Biochemist: The target is the major pollen allergen Pla l 1 from Plantago lanceolata: TQTSHPAKFHVEGEVYCNVCHSRNLINELSERMAGAQVQLDCKDDSKKVIYSIGGETDQDGVYRLPVVGYHEDCEIKLVKSSRPDCSEIPKLAKGTIQTSKVDLSKNTTITEKTRHVKPLSFRAKTDAPGC

The starting minibinder is: NKLPDVWVNIEEEEDEDEKYYVVTIFRRKGKRYRFDNQIAIFPNKEKGTFNFIFKGKHLTDRDLKKKDDLKGVDLDKVVEIIKKQ

Predicted complex (target, then binder):
């Protein structure tokens, strides 16, 4: 019989549409985005992606990824918007996209099985009033 | 119940050679934590101080501690963690 079971986690986060063009921070004008596609990637020491799982946000703009096993160097990225008017993925000055980091390592001190991560956002093509 | 009401995530970000920290606040609702608020914290290495952005406004540490929206958030602990970075 098996003497152990693989670790099971959930990674939970939110996706928004930002209607303002500064800093990628979520504010009171940001809109929750249902149907947004995201992807969790985890890498080895050589920076090669060795584990991936995708997901989609629900009606509240929340995704919940079921993850099996411990992993290192894990990040969630935006893949595809559900809104044509809010589909731009903002680029950082280094030419990369913003991600949400998550600790799924064996050495974690976190005892909860659900990991809550920083929200991610697509950018609308036009600024909303009040920015 | 041993679960805290508030949980805080701190991530270092860099944009246009400016390093700052995005502090994401989650508030417990039942057995789950939901996104609540977000603060950007910019170290000023020359002055040894920190600038804060909350809901699009630049605030001091003192002003930020007065915000009801941030009840239960230990800002001194957050800044201490950032200083160790």
């Amino acid at each position: 019989t098996q003497t152990s079971h693989p670790a099971k986690f959930h990674v939970e986060g939110e996706v928004y549409c930002n209607v303002c063009h500064s800093r990628n921070l979520i504010n009171e004008l940001s809109e929750r985005m249902a149907g947004a596609q995201v992807q969790l990637d985890c890498k080895d020491d050589s920076k090669k992606v060795i584990y991936s799982i995708g997901g989609e946000t629900d009606q509240d703009g929340v995704y919940r990824l079921p993850v099996v096993g411990y992993h290192e160097d894990c990040e969630i990225k935006l893949v595809k918007s559900s809104r044509p008017d809010c589909s731009e993925i903002p680029k950082l000055a280094k030419g990369t996209i913003q991600t949400s980091k998550v600790d799924l390592s064996k050495n974690t001190t976190i005892t909860e099985k659900t990991r809550h991560v920083k929200p991610l956002s697509f950018r609308a093509k036009t600024d909303a009033p009040g920015c | 119940n041993k679960l805290p009401d508030v949980w805080v995530n701190i991530e270092e970000e860099e944009d246009e050679d400016e390093k700052y920290y995005v502090v994401t606040i989650f508030r417990r609702k039942g057995k789950r934590y939901r996104f609540d608020n977000q603060i950007a914290i910019f170290p000023n290495k020359e002055k040894g101080t920190f600038n804060f952005i909350f809901k699009g406004k630049h605030l001091t540490d003192r002003d930020l501690k007065k915000k009801d929206d941030l009840k239960g958030v230990d800002l001194d602990k957050v800044v201490e963690i950032i200083k160790k970075q």

Structural biologist: The structures and binding effects are all computed rather than measured, and may be mistaken.

Biochemist: The first round is W7S/E18Y/Y33S. Binder Y33 rests on target H116, which binder W7 grazes, and binder E18 forms a salt bridge with target R23. Does the binder attach better afterwards?

Structural biologist: No, it is predicted to attach less well, and no reliable pose emerges. Removing two aromatic rings near target H116 may cost packing, but the lost charge could matter too.

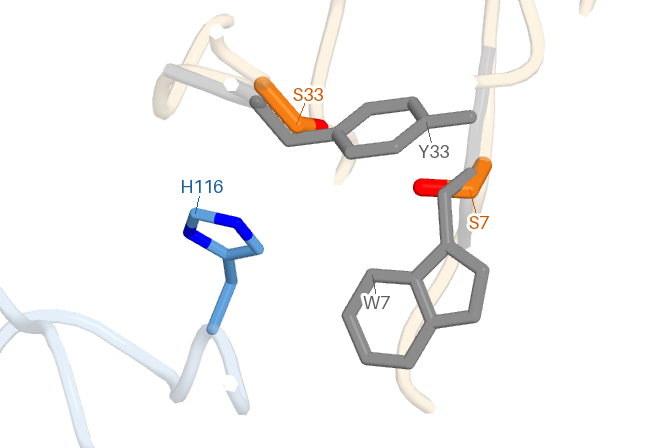
Y33S and W7S with target H116, showing old side chains in gray, new ones in orange and target residues in blue. These views use one predicted model apiece and draw its polar contacts as dashes; the text goes by what most predictions agree on, which may be fewer bonds.

Biochemist: Binder N9 and E14 lightly touch target K118 and L92, respectively. Binder Q38 lies against target L25 and hydrogen-bonds to the I26 backbone. Would N9Q/E14R/Q38V disrupt binding?

Structural biologist: Yes, predicted binding suffers, and the binder's placement is uncertain. Valine cannot make glutamine's side-chain hydrogen bond, which is one possible cause.

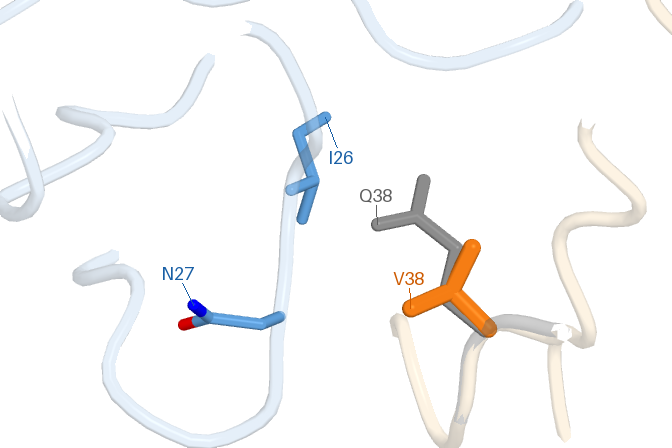
Q38V with target I26 and N27, the old binder overlaid on the new pose.

Biochemist: Binder E11 contacts target S100, K101 and K118, with a hydrogen bond to the K101 backbone and a salt bridge to K118. Binder E14 grazes target L92, and binder F26 covers target H116 and V117. What does E11N/E14W/F26L do?

Structural biologist: Modelled binding becomes weaker, with no dependable pose. Asparagine may be too short to reach the target backbone, and leucine lacks phenylalanine's flat face.

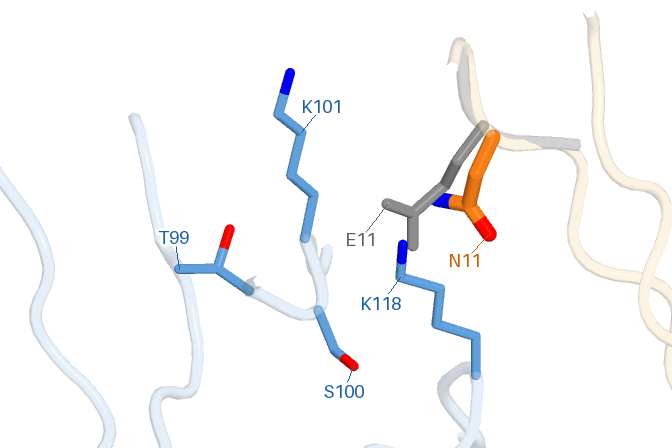
E11N with target T99, S100, K101 and K118.

Biochemist: Binder E11 has those same contacts, and binder E16, in a loop, leans on target A93. Briefly, E11Q/E16K and binding?

Structural biologist: It improves in the prediction, so this becomes the parent. Binder Q11 keeps the packing and hydrogen-bonds to the backbones of both target T99 and K101, while binder K16 still meets target A93. Position 11 loses its salt bridge, and binder F42 leaves target R23. Glutamine has glutamate's reach but can donate as well as accept hydrogen bonds, which probably suits this exposed backbone, though either mutation could contribute.

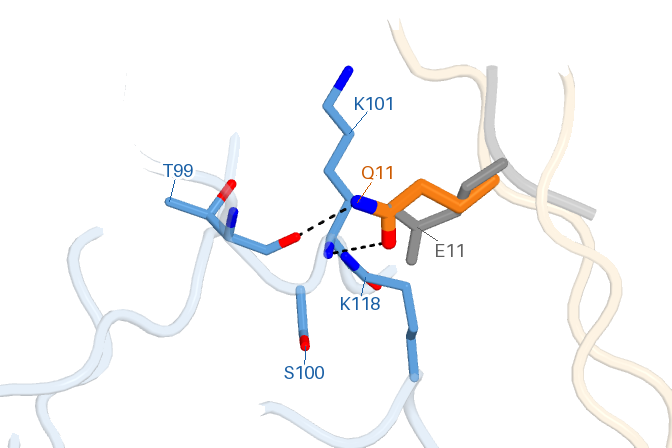
E11Q with target T99, S100, K101 and K118.

Biochemist: E14Y/F26W alters the binder's light touch on target L92 and its ring against target H116 and V117. Would it bind less well than the parent?

Structural biologist: Yes, far less well in the model, and without a trustworthy pose. Tryptophan may be too bulky for this site on the binder's second strand, although it is not tested alone.

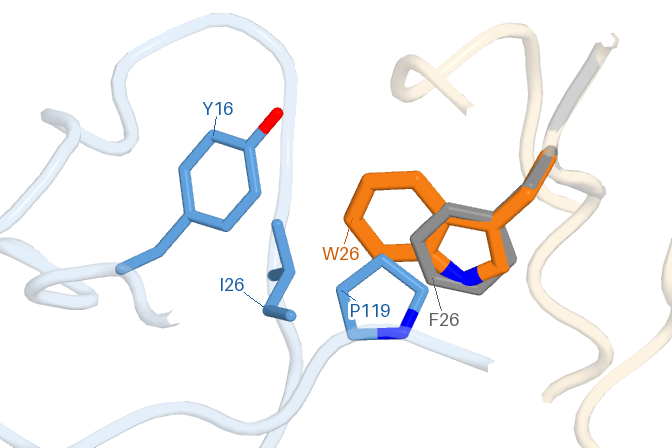
F26W with target Y16, I26 and P119, the old binder overlaid on the new pose.

Biochemist: Binder F26 and Y33 both press on target H116, the former also on V117, and binder Q38 hydrogen-bonds to the target's I26 backbone. Is attachment better after F26L/Y33T/Q38W?

Structural biologist: No, it is expected to be much poorer. No clear arrangement emerges, but losing both rings around target H116 is a plausible cause.

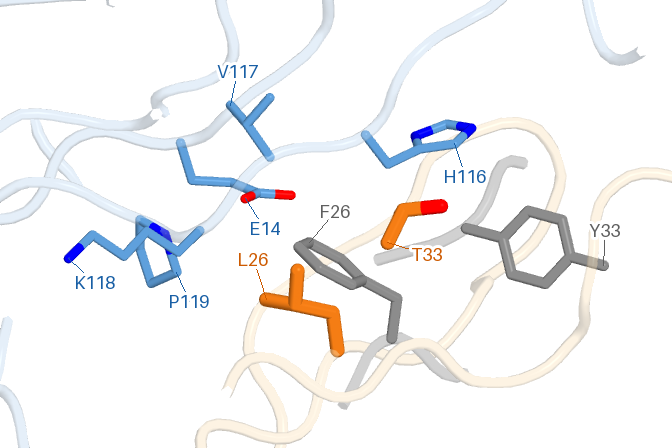
F26L and Y33T with target E14, H116, V117, K118 and P119.

Biochemist: Binder Q11 holds the backbone of target T99 and K101, binder F26 covers target H116 and V117, and binder G56 has no lasting contact. Would Q11W/F26A/G56Y disrupt binding?

Structural biologist: Yes, severely, according to the prediction, which leaves the pose unresolved. Tryptophan cannot reproduce the amide's hydrogen bonding and alanine offers little packing surface, so two anchors may go at once.

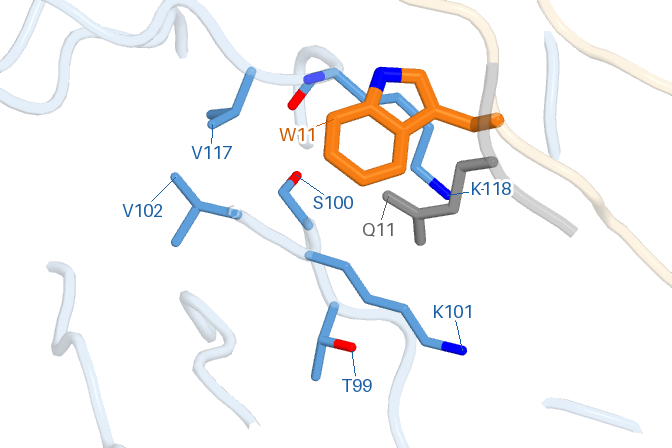
Q11W with target T99, S100, K101, V102, V117 and K118.

Biochemist: Binder Y33 sits against target H116, and binder K55, in a loop, brushes target E28. What follows from Y33W/K55G?

Structural biologist: Computed binding becomes much weaker, with no convincing pose. The larger ring may fit poorly, or glycine may loosen the loop.

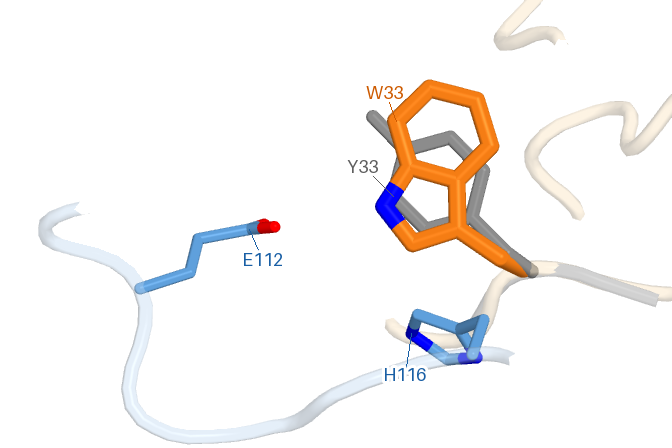
Y33W with target E112 and H116.

Biochemist: Binder A40, on the third strand, just reaches target L25. Binder F52, on the fourth strand, and R62, in the first helix, make no sustained contact. How about A40L/F52Y/R62E?

Structural biologist: It greatly improves predicted binding and becomes the parent. None of the new side chains holds a target contact. Elsewhere, binder R34 gains a hydrogen bond to the target's D60 backbone, and binder V22 leaves target L25. The mutations may act through the binder's fold or seating, since their own contacts don't explain the gain.

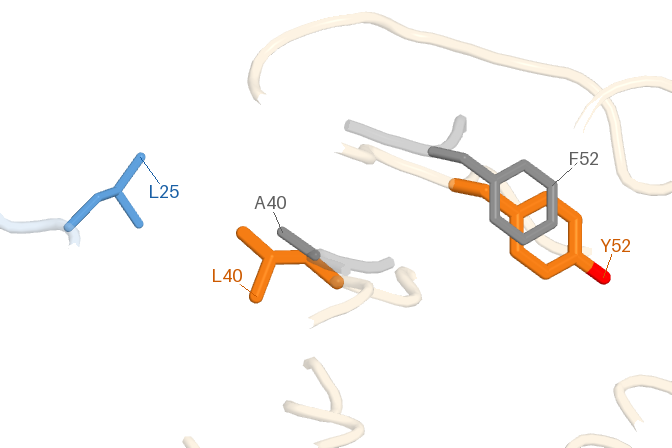
A40L and F52Y with target L25.

Biochemist: Binder E12 hydrogen-bonds through its backbone to target K101. Binder D15 touches target L92 and bonds to the A93 backbone. Would E12K/D15A bind less well than the parent?

Structural biologist: No, about as well by prediction, so the parent stays. The pose changes: binder K12 has no persistent contact, and binder A15 meets target L25. A similar outcome in another pose does not show that the old contacts are dispensable.

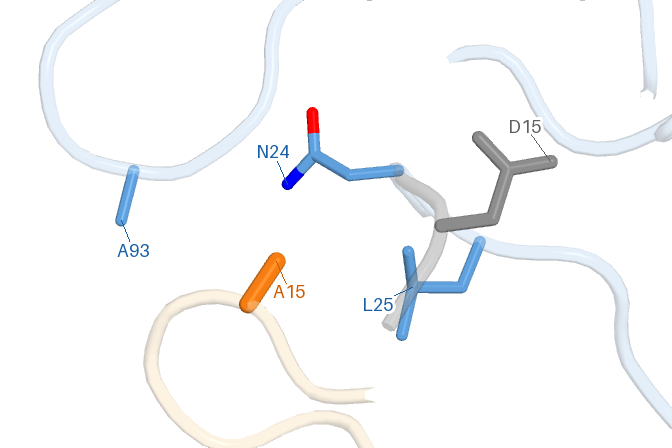
D15A with target N24, L25 and A93, the old binder overlaid on the new pose.

Biochemist: In this parent, binder N9 hydrogen-bonds to the target's H116 backbone, while binder F26 lies against target H116 and V117. Does N9H/F26Q attach better?

Structural biologist: No, modelled attachment is far poorer, and the placement is unreliable. Histidine may not match asparagine's bonding geometry, and glutamine puts a polar group where a hydrophobic ring seems preferred.

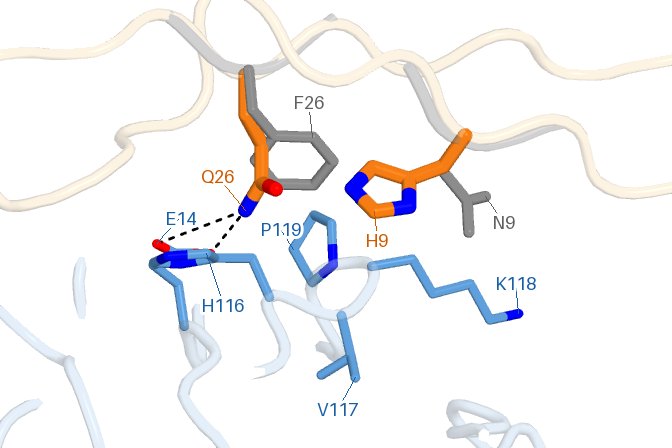
N9H and F26Q with target E14, H116, V117, K118 and P119, the old binder overlaid on the new pose.

Biochemist: Binder Y33 rests on target H116. Binder R34 forms a salt bridge with target E14, bonds to the target's D60 backbone and touches its V62, though it lies near the positive target R32. Would Y33N/R34E disrupt binding?

Structural biologist: Yes, predicted binding falls sharply and the pose shifts. Binder N33 makes backbone hydrogen bonds with target E14, Y16 and R32, while binder E34 only skims the latter two. Reversing the charge probably turns attraction to target E14 into repulsion, on top of the lost ring.

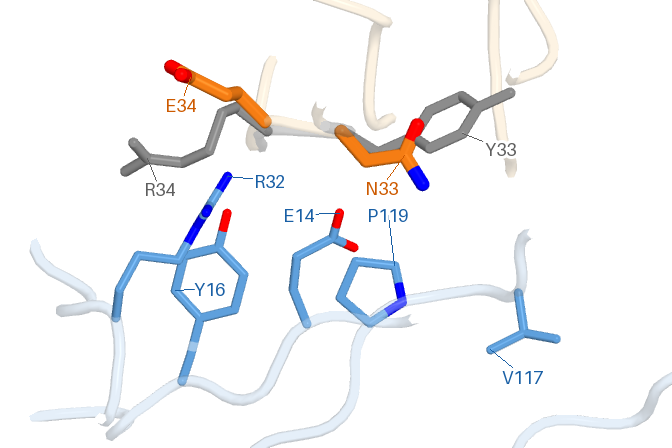
Y33N and R34E with target E14, Y16, R32, V117 and P119, the old binder overlaid on the new pose.

Biochemist: Binder E12 has its backbone bond to target K101, and binder Y33 its packing against target H116. What is the consequence of E12Q/Y33S?

Structural biologist: Binding is predicted to weaken. Binder Q12 keeps the backbone bond, but binder S33 hardly reaches target H116. Binder W7 also loses its packing there, and binder D15 its bond to target A93. Binder R32 gains salt bridges with target D58 and D60, while binder K29 approaches the like-charged target R32. The missing ring seems the likelier cause.

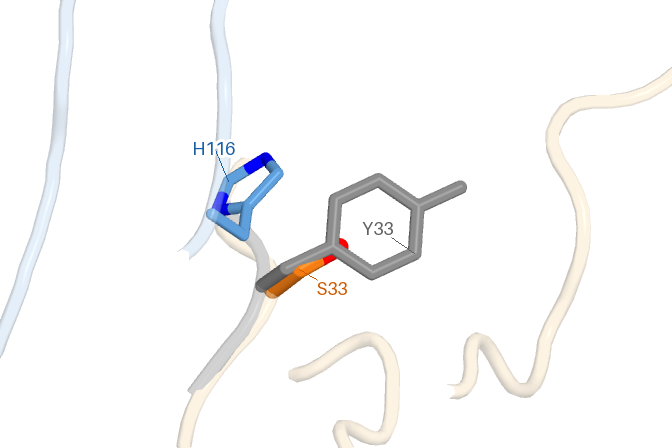
Y33S with target H116.

Biochemist: Binder N9 bonds to the target's H116 backbone. Binder F35 nestles among target Y16, I26 and P119, with its backbone bonded to target E14. In short, N9L/F35W and binding?

Structural biologist: It is badly impaired in the model, with no settled pose. Leucine has no side-chain hydrogen bond to offer, and tryptophan may overfill the phenylalanine's site.

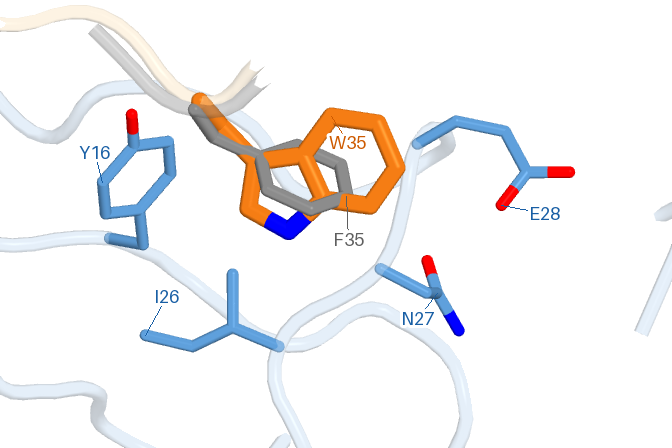
F35W with target Y16, I26, N27 and E28, the old binder overlaid on the new pose.

Biochemist: Binder N9 and D15 bond to the backbones of target H116 and A93, respectively. Binder D15 also touches target L92, and binder Y20 grazes target Q98. Would N9K/D15M/Y20Q bind less well than the parent?

Structural biologist: Yes, it is expected to bind far less well, and cannot be placed with confidence. Long side chains may be poor substitutes for short polar ones that meet the target backbone.

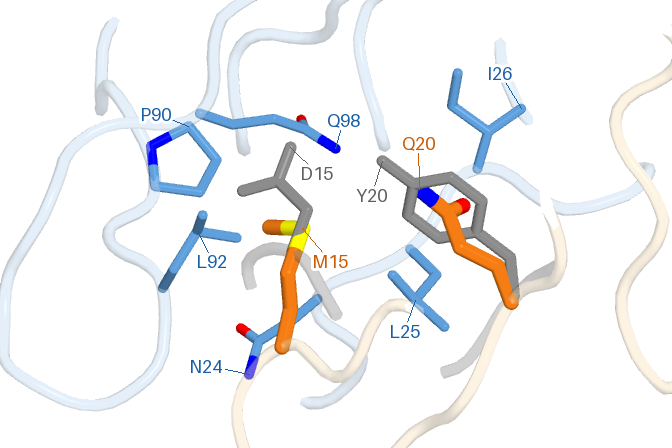
D15M and Y20Q with target N24, L25, I26, P90, L92 and Q98, the old binder overlaid on the new pose.

Biochemist: Binder D15 engages target L92 and A93, binder D17 pairs with target K94, and binder R32 brushes target V62. Is attachment better with D15L/D17Q/R32H?

Structural biologist: No, computed attachment is much worse, and the pose is uncertain. Removing both aspartates may release the target loop that carries A93 and K94.

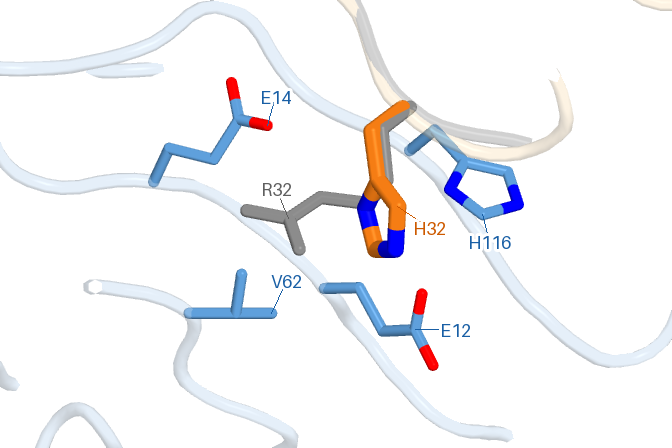
R32H with target E12, E14, V62 and H116, the old binder overlaid on the new pose.

Biochemist: Binder R32 only skims target V62, whereas binder R34 engages target E14, D60 and V62. Would R32K/R34Y disrupt binding?

Structural biologist: Yes, the predicted loss is large. Binder K32 has no stable contact, and binder Y34 scarcely meets target E14 and R32. Farther off, binder D15 and D17 lose their bonds to target A93 and K94, although binder K16 now touches that lysine. As with R34E, losing arginine's salt bridge and hydrogen bond is the likely reason, though neither round isolates it.

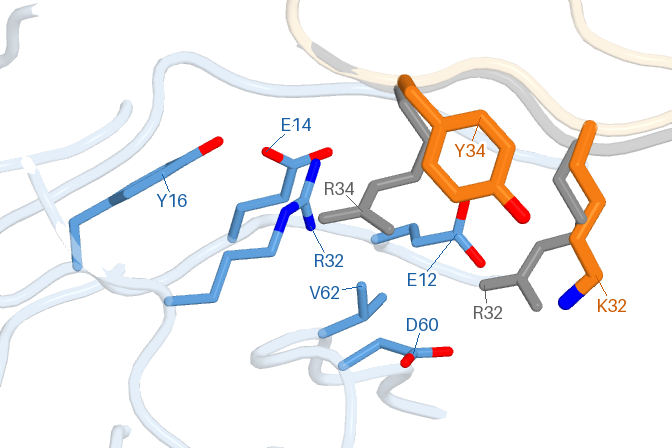
R34Y and R32K with target E12, E14, Y16, R32, D60 and V62.

Biochemist: Binder T24, on the second strand, lightly touches target K118 and P119. Binder K84, in the second helix, has no regular contact. What effect does T24S/K84Q have?

Structural biologist: Predicted binding becomes stronger, and both mutations are kept. Binder S24 retains the same faint contacts despite losing a methyl group, and binder Q84 gains none, so the contacts leave this improvement unexplained.

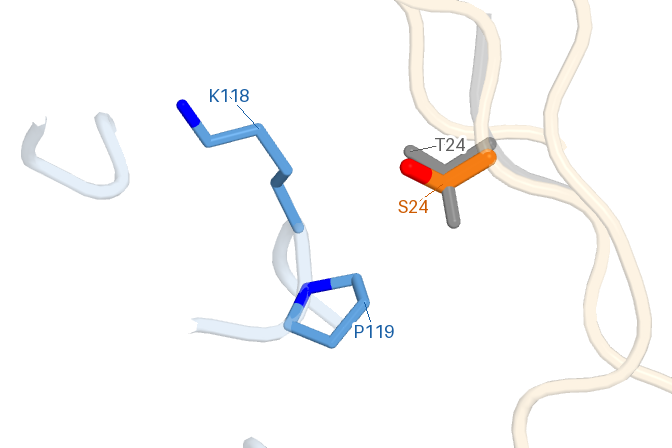
T24S with target K118 and P119.

Biochemist: Which design comes out best overall?

Structural biologist: The one carrying E11Q/E16K/T24S/A40L/F52Y/R62E/K84Q, which has a confidently modelled interface and is predicted to bind far better than the start: NKLPDVWVNIQEEEDKDEKYYVVSIFRRKGKRYRFDNQILIFPNKEKGTFNYIFKGKHLTDEDLKKKDDLKGVDLDKVVEIIKQQ

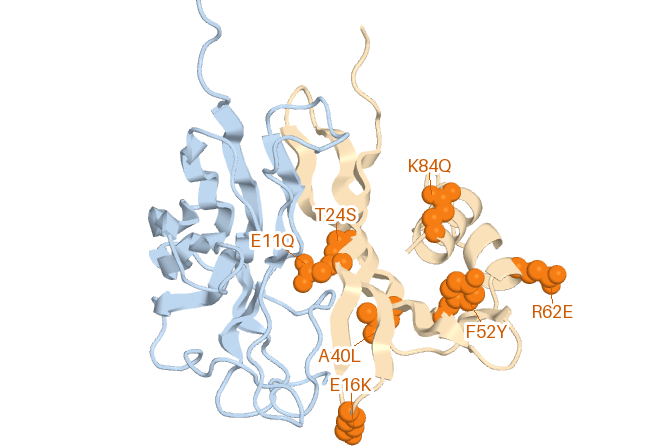
The whole final complex, with the target pale blue, the binder pale orange and side chains that differ from the start as orange spheres.

Biochemist: What does this target want from a binder?

Structural biologist: The predictions favor polar side chains along the binder's first strand that can reach target backbone: asparagine at 9 for H116, glutamine at 11 for T99 and K101, and aspartate at 15 for A93.

They also favor aromatic packing, with binder W7, F26 and Y33 around target H116, and binder F35 against target Y16 and P119. Complementary charges complete the interface: binder E13 with target K118, binder D17 with target K94, and binder R34 with target E14.

They argue against shrinking the rings at binder positions 26 and 33, putting tryptophan at 26, 33 or 35, or replacing binder N9 or R34. Because the mutations come in groups, each of these preferences is an inference. Binder L40, Y52 and E62 are worth keeping together, as are S24 and Q84, since both sets improve predicted binding despite little direct contact with the target.